Side chains at the interface of a minibinder and Mycoplasma proline dipeptidase

The binder covers a mostly helical surface of proline dipeptidase from Mycoplasma, where exposed leucine, isoleucine and valine side chains lie among glycines and positively charged residues. All structures and binding effects described here are computed predictions, and none has been measured.

Target sequence: MYEIGRINYMFIHEIKKSKFIAHSFEVHSKIEVEEKLNEIRRQYSDASHICYAYLVNNGSEMAGMSDDGEPSGTAGKPIFNIIRLKKKENILVVVVRYFGGKRLGAGGLIRAYVNASKEVI

Starting binder, 63 residues: MNDFKFNLSEEELHSLLTDEQIESIRALVKDGSDDAMDEAYDIPWNAGIDKYMELFIIFYLMQ

Structure prediction before any mutation:
């Protein structure tokens, strides 16, 4: 189990029986982003959703995000907003969700993705 | 949350949300339960506020 209250590269957040597993990676190109996403997809092949956001700056800024089947705007954008609020770059944040049987509304999803991702950024 | 910066002013807040919406968020944040906090995040979402500004509002009102 990862330590709470320290910046780390992995964090697990649990709410309403859903589990949100956050990972962050230093990335310097879209190729590196895709490599890390493929690694996560293999590690968590049974996950309900694998959402992400990234910001790469190597003279030109590149950004991307994905809700991966969550309602539009409830996962990728919240993750990206934390990256921007903390003024980070060259980072990919992936949040893996295992559905736990209790539904979350839009606000609940946004909050869960924020709470998981802020610990790894 | 110590890394977050808040530059939202009361004037900007009131330009984005009604007094009723703001007081609702303040009360929900004060409650602090999971359901209350989920509802607090719903308010700027349902108001159609730019997704970037929604987190600034929530974090400002958590102060």
């Amino acid at each position: 189990m990862y330590e709470i209250g320290r910046i780390n590269y992995m964090f697990i957040h649990e709410i309403k029986k859903s589990k949100f597993i956050a990972h962050s990676f230093e990335v310097h190109s879209k190729i590196e982003v895709e490599e890390k996403l493929n690694e996560i997809r293999r590690q968590y092949s049974d996950a309900s959703h694998i959402c992400y956001a990234y910001l790469v700056n190597n003279g030109s800024e590149m950004a991307g995000m994905s809700d991966d089947g969550e309602p539009s705007g409830t996962a990728g954008k919240p993750i990206f907003n934390i990256i921007r609020l903390k003024k980070k770059e060259n980072i990919l944040v992936v949040v893996v969700r295992y559905f736990g049987g209790k539904r979350l509304g839009a606000g609940g999803l946004i909050r869960a993705y924020v709470n998981a991702s802020k610990e790894v950024i | 949350m110590n890394d977050f910066k808040f530059n939202l002013s009361e004037e900007e807040l009131h330009s984005l949300l009604t007094d009723e919406q703001i007081e609702s968020i303040r009360a929900l944040v004060k409650d602090g339960s999971d359901d209350a906090m989920d509802e607090a995040y719903d308010i700027p979402w349902n108001a159609g506020i730019d997704k970037y500004m929604e987190l600034f509002i929530i974090f400002y009102l958590m102060q």

Helix 3 of the binder faces target residues I15 and K16 and the stretch from A106 to R111. Helix 4 lies against target N81, I82 and L85, while the binder's N-terminal loop reaches target L85 and K86. Each step makes one or more replacements in the template, meaning the best design so far, and compares the variant with it.

Step 1. Think of M37W as a large downgrade to predicted binding. In helix 3 of the template, M37 rests against target R111, whereas the tryptophan variant has no reliable placement on the target. A flexible methionine probably fits beside this arginine in a way that a rigid double ring cannot.

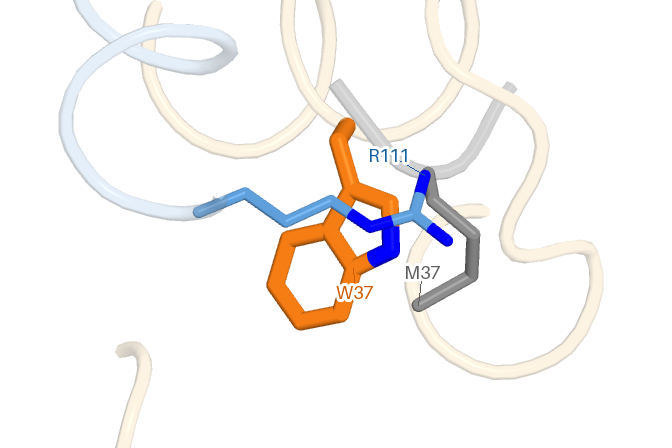
M37W beside target R111, with the old side chain gray, the new one orange and the target's residues blue, as in all close-ups. Each close-up shows one of several predicted models, with close polar atoms joined by dashes; the text goes by what most predictions agree on, which may be fewer bonds.

Step 2. Of the two, the template and the K51T variant, the better predicted binder is the variant, by far. K51 in helix 4 lies against target K77 and makes a backbone hydrogen bond to target N81. Threonine only grazes target G73, K77, N81 and I110, so added contact does not explain the gain. Removing a positive charge from beside K77 plausibly relieves repulsion. T51 joins the template.

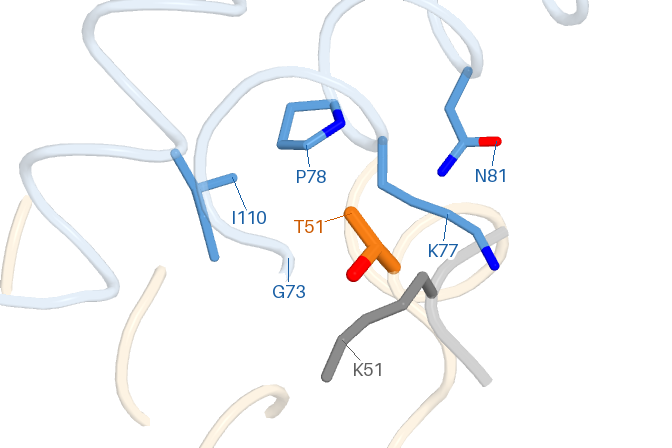
K51T with target G73, K77, P78, N81 and I110.

Step 3. If the binder undergoes W45Y, its complex with the target is expected to form less readily. W45 in helix 3 spans target G73, T74, A106 and I110, and tyrosine keeps only A106 and I110. The smaller ring appears unable to bridge the target's helix and the neighbouring loop, so W45 stays.

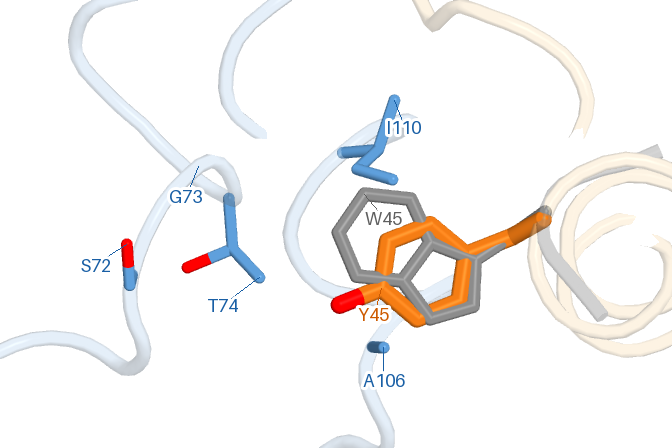
W45Y with target S72, G73, T74, A106 and I110.

Step 4. Think of D50E as a downgrade to modelled binding. D50, in a binder loop, forms a salt bridge with target K77, while glutamate finds no lasting partner. The charge is unchanged, which suggests that the extra methylene group carries the carboxylate out of position.

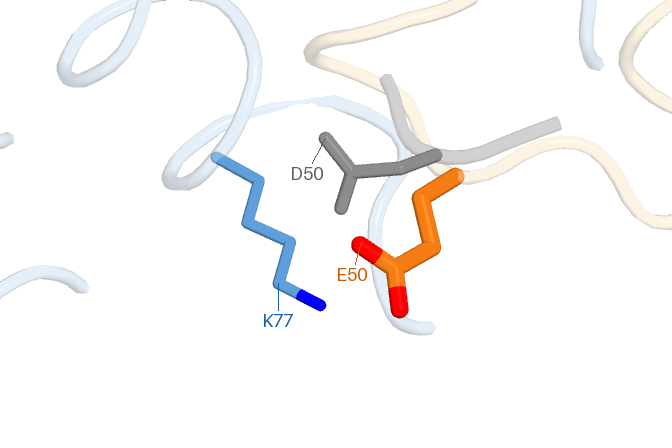
D50E beside target K77.

Step 5. Between the template and the variant carrying D34L, D50Q and F59W, the better predicted binder is the template, by a wide margin. There, D34 touches target I15 and pairs with R111, D50 pairs with target K77, and F59 in helix 4 covers target I82, L85 and V114. The variant cannot be placed with confidence. Lost charges and a bulkier ring could each contribute.

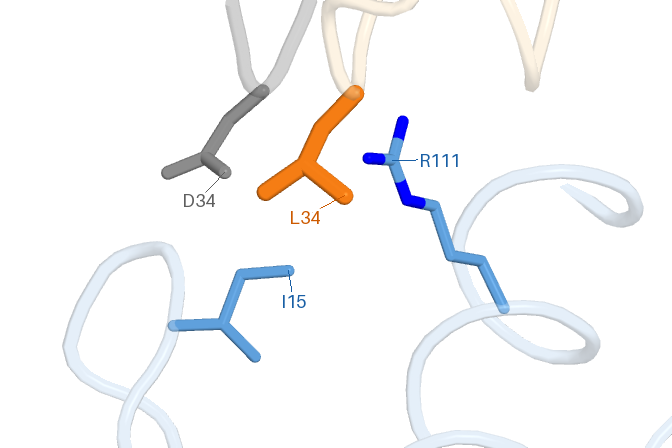
D34L, one of this step's replacements, with target I15 and R111.

Step 6. If the binder undergoes D34L alone, the complex is predicted to form much less readily. Leucine gives up both the salt bridge to target R111 and the contact with target I15, and merely brushes the arginine. Losing the carboxylate is the likely cause. This replacement is damaging enough by itself, though that does not clear the other two in step 5.

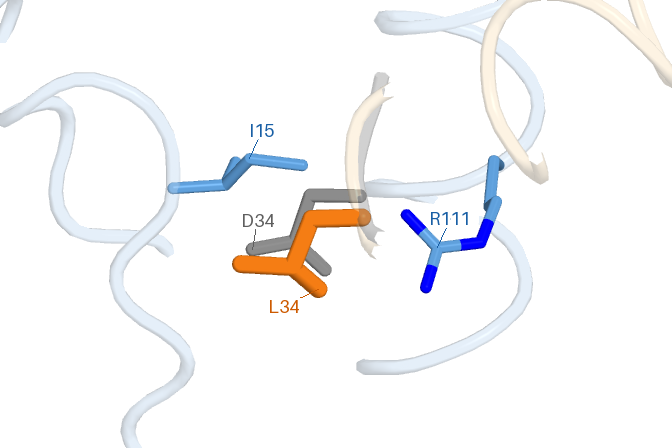
D34L alone, with target I15 and R111.

Step 7. Think of D35W, D38E and W45L together as a severe downgrade to computed binding. In the template's helix 3, D35 pairs with target K16, D38 pairs with target K16 and R111, and W45 covers the patch around target T74 and A106. No dependable binding arrangement emerges for the variant. Both charge pairing and packing may suffer, but their shares cannot be separated.

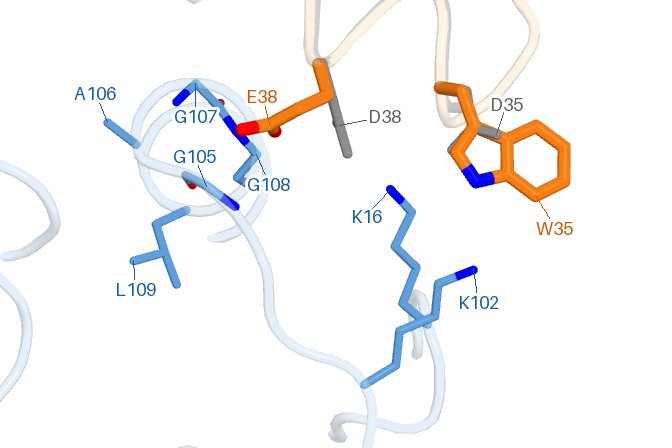
D38E and D35W laid onto the template's pose, with target K16, K102, G105, A106, G107, G108 and L109.

Step 8. Of the template and the Y41Q variant, the template is predicted to bind far better. Y41 in helix 3 lies across target G107, I110 and R111, and with glutamine the binder's position becomes uncertain. Glycine leaves the target's backbone exposed, and a flat ring probably covers that surface better than a slender polar side chain does.

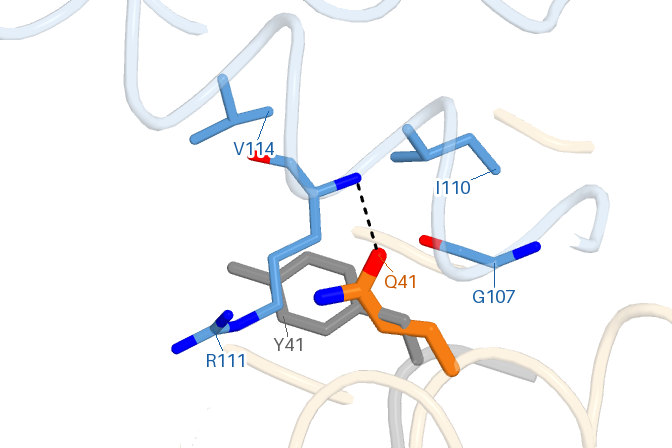
Y41Q with target G107, I110, R111 and V114.

Step 9. If the binder undergoes Y41R, the complex is expected to form far less readily. The ring's contacts with target G107, I110 and R111 give way to a model with no settled orientation. Arginine has ample length, but it lacks the ring and would presumably bring a like charge close to R111.

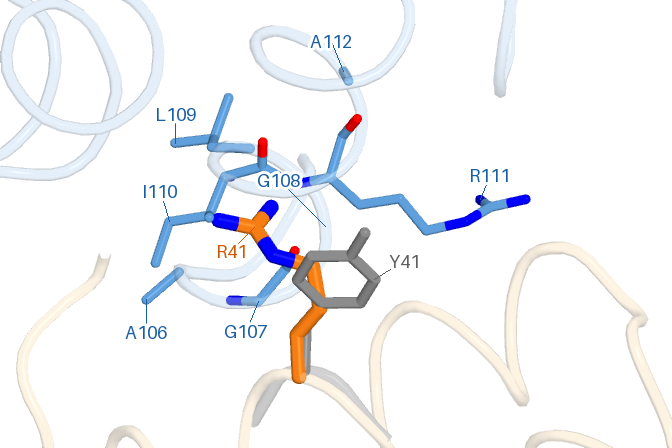
Y41R laid onto the template's pose, with target A106, G107, G108, L109, I110, R111 and A112.

Step 10. Think of F6E, D34Y and L55I as a large combined downgrade to predicted binding. In the template, loop residue F6 touches target L85, D34 pairs with target R111, and L55 in helix 4 nestles among target N81, I82, L85 and V114. The variant yields no trustworthy complex. It puts a charge by a hydrophobic residue, removes a salt-bridging acid and shifts a side chain's branch point, any of which might matter.

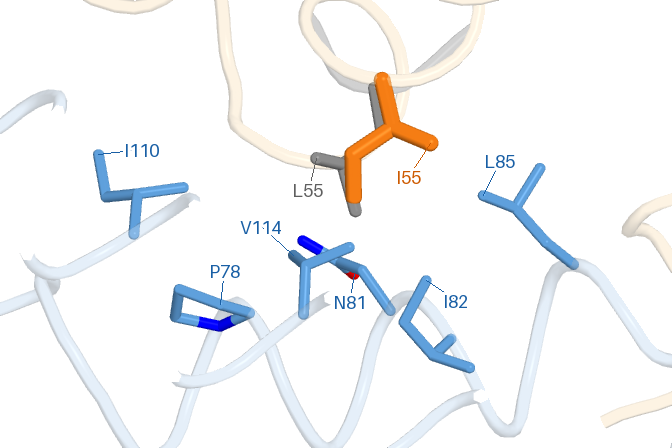
L55I laid onto the template's pose, with target P78, N81, I82, L85, I110 and V114.

Step 11. Between the template and the variant with D3N, F4I and D38K, the prediction strongly favors the template. In its loop, D3 has no stable target contact and F4 rests on target L85 and K86. Its D38 bridges target K16 and R111. How the variant would sit is unresolved. A lysine between two positive residues is a natural suspect, but this step does not isolate it.

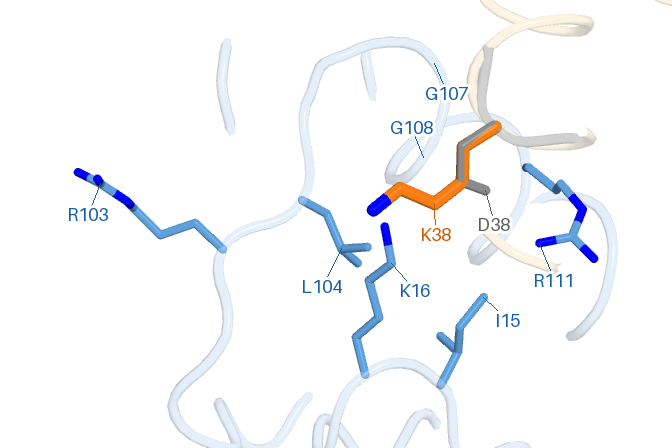
D38K laid onto the template's pose, with target I15, K16, R103, L104, G107, G108 and R111.

Step 12. With D34Y alone, the complex is predicted to form much less readily. Tyrosine makes a backbone hydrogen bond to target R111, but the salt bridge and the packing against target I15 are gone. Leucine and tyrosine both fare badly here, which points to a need for a small, negatively charged side chain.

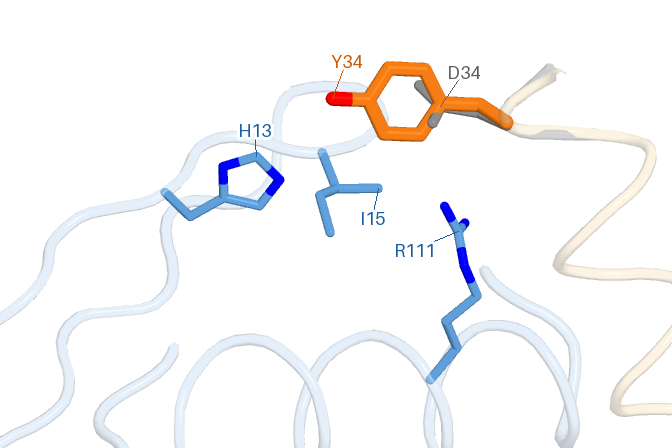
D34Y with target H13, I15 and R111.

Step 13. Think of Y41D as a downgrade to modelled binding. Aspartate forms its own salt bridge with target R111 and touches G107 and G108, but it loses I110, and the binder shifts. Binder D34 now touches target K16, while binder D38 leaves target G108 for L104 and the backbone of G105. Both lose their salt bridges to R111. The new pair thus seems to come at the expense of existing ones, without making up for the ring.

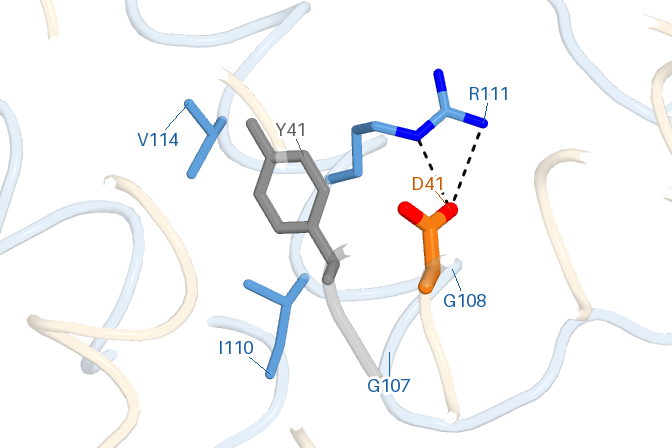
Y41D with target G107, G108, I110, R111 and V114.

Step 14. Of the two, the template and the variant with M37S, D42L and Y52Q, the template is much the better predicted binder. Its M37 leans on target R111, its D42 hydrogen-bonds to the backbone of target G107, and its Y52 in helix 4 covers target N81, R84 and L85. The variant has no convincing bound position. Leucine's side chain cannot hydrogen-bond and the other two offer less packing surface, so the cost may be shared.

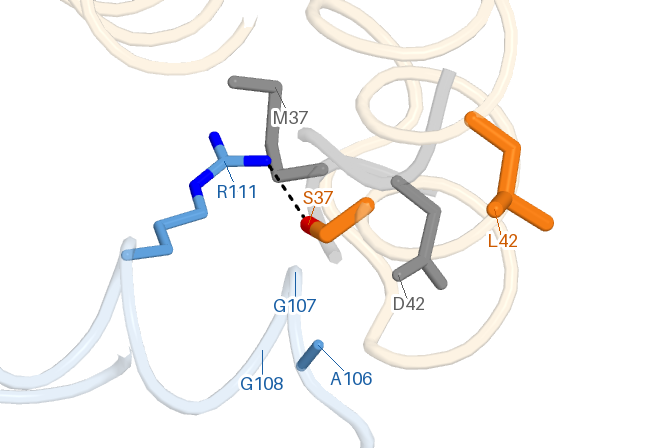
M37S and D42L with target A106, G107, G108 and R111.

Step 15. If the binder undergoes F6L, the complex is expected to form more readily. Phenylalanine in this loop packs against target L85, which leucine hardly reaches. Elsewhere, however, binder D3 gains a salt bridge with target K86, and binder T51 settles against target K77. The benefit may be indirect, with the smaller residue letting the binder seat itself differently. L6 is carried forward.

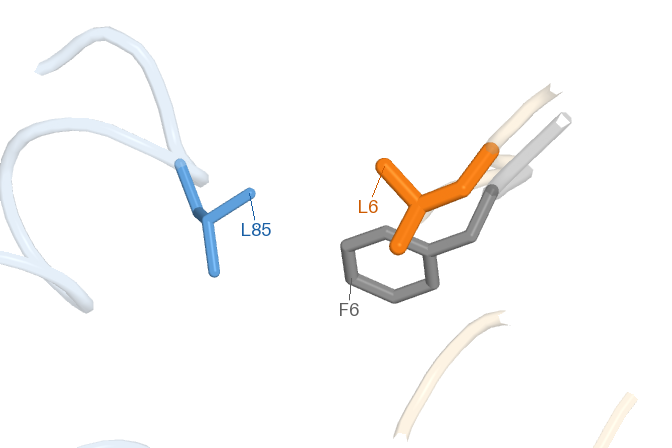
F6L beside target L85.

Step 16. Think of M1N as a downgrade to computed binding. Neither methionine nor asparagine at the binder's N-terminus holds a steady contact with the target. The packing of binder T51 on target K77 is lost, but the local contacts do not explain why. The template keeps M1.

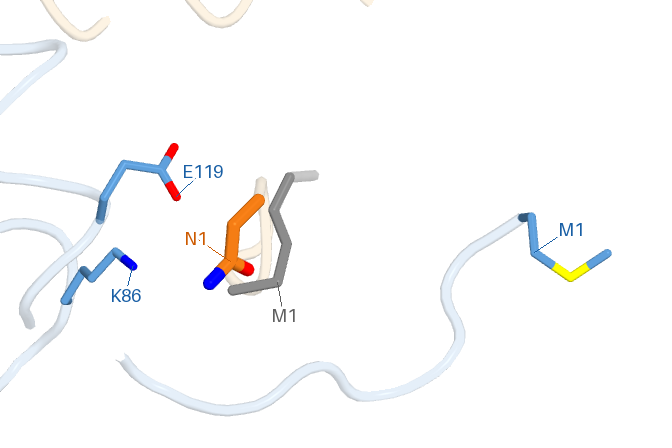
Binder replacement M1N with the target's own M1, K86 and E119.

Step 17. Between the template and the variant with K5D, E54L and F56V, the better predicted binder is the variant. Loop residue K5 has no steady partner, whereas D5 forms a salt bridge with target K87. In helix 4, L54 packs against target I110, which E54 only skims, and V56 gives up most of F56's contact with target L85. Binder D3 loses its bridge to target K86. The new charge pair and hydrophobic contact plausibly outweigh these losses, though no single replacement can take the credit. All three enter the template.

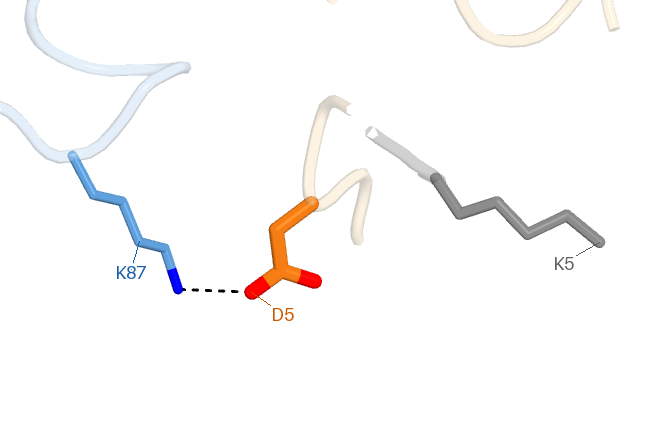
K5D beside target K87, with the old binder laid onto the new pose.

Step 18. If the binder undergoes L55F, the complex is predicted to form far less readily. Phenylalanine keeps leucine's contacts with target N81, I82, L85 and V114 and adds P78 and I110. Binder D50 gains a salt bridge to target K77, and binder T51 a hydrogen bond to target N81. However, T51 lifts off target K77 and P78, and binder D5 loses its bridge to target K87. The ring may be too large for this site, touching more residues while disturbing the fit elsewhere.

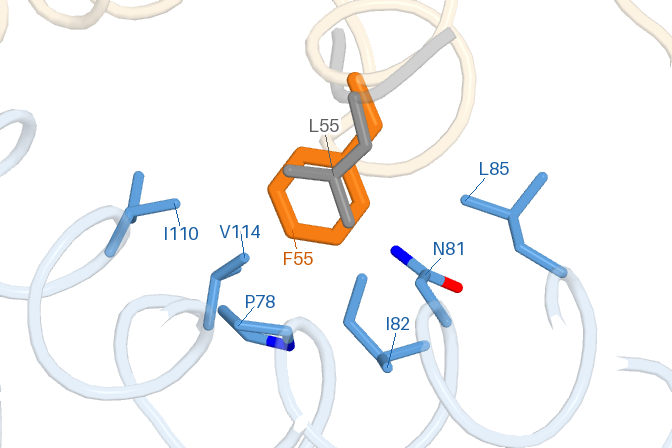
L55F with target P78, N81, I82, L85, I110 and V114.

The best design overall comes from step 17 and carries K5D, F6L, K51T, E54L and F56V. It is predicted to bind far better than the start, and its interface is modelled with confidence.

Final sequence: MNDFDLNLSEEELHSLLTDEQIESIRALVKDGSDDAMDEAYDIPWNAGIDTYMLLVIIFYLMQ

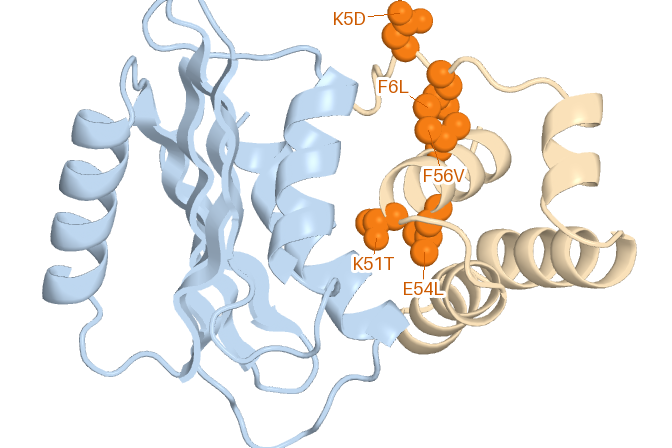
The whole final complex, with the target pale blue, the binder pale orange and the side chains that differ from the start as orange spheres.

The predictions favor a binder that meets this target's positive charges with well-placed acids. In helix 3, D34, D35 and D38 engage target K16 and R111, with the most direct evidence for D34, and D42 hydrogen-bonds to the target's backbone. The same helix does best with flexible methionine at 37, tyrosine at 41 and tryptophan at 45, which together cover target R111 and the glycine-rich surface around I110.

In helix 4, the favored design has a small, uncharged threonine at 51 beside target K77, while Y52, L54, L55 and F59 cover the hydrophobic patch of target I82, L85, I110 and V114. Its loop offers F4 to target L85 and K86 and D5 to target K87, and does better with leucine than phenylalanine at 6. Support for D5, L54 and V56 applies only to the group. The predictions argue against placing positive charge beside target K77 or R111, removing the acid at binder position 34, lengthening the one at 50, giving up ring surface at 41 or 45, and forcing bulky aromatics into 37 or 55.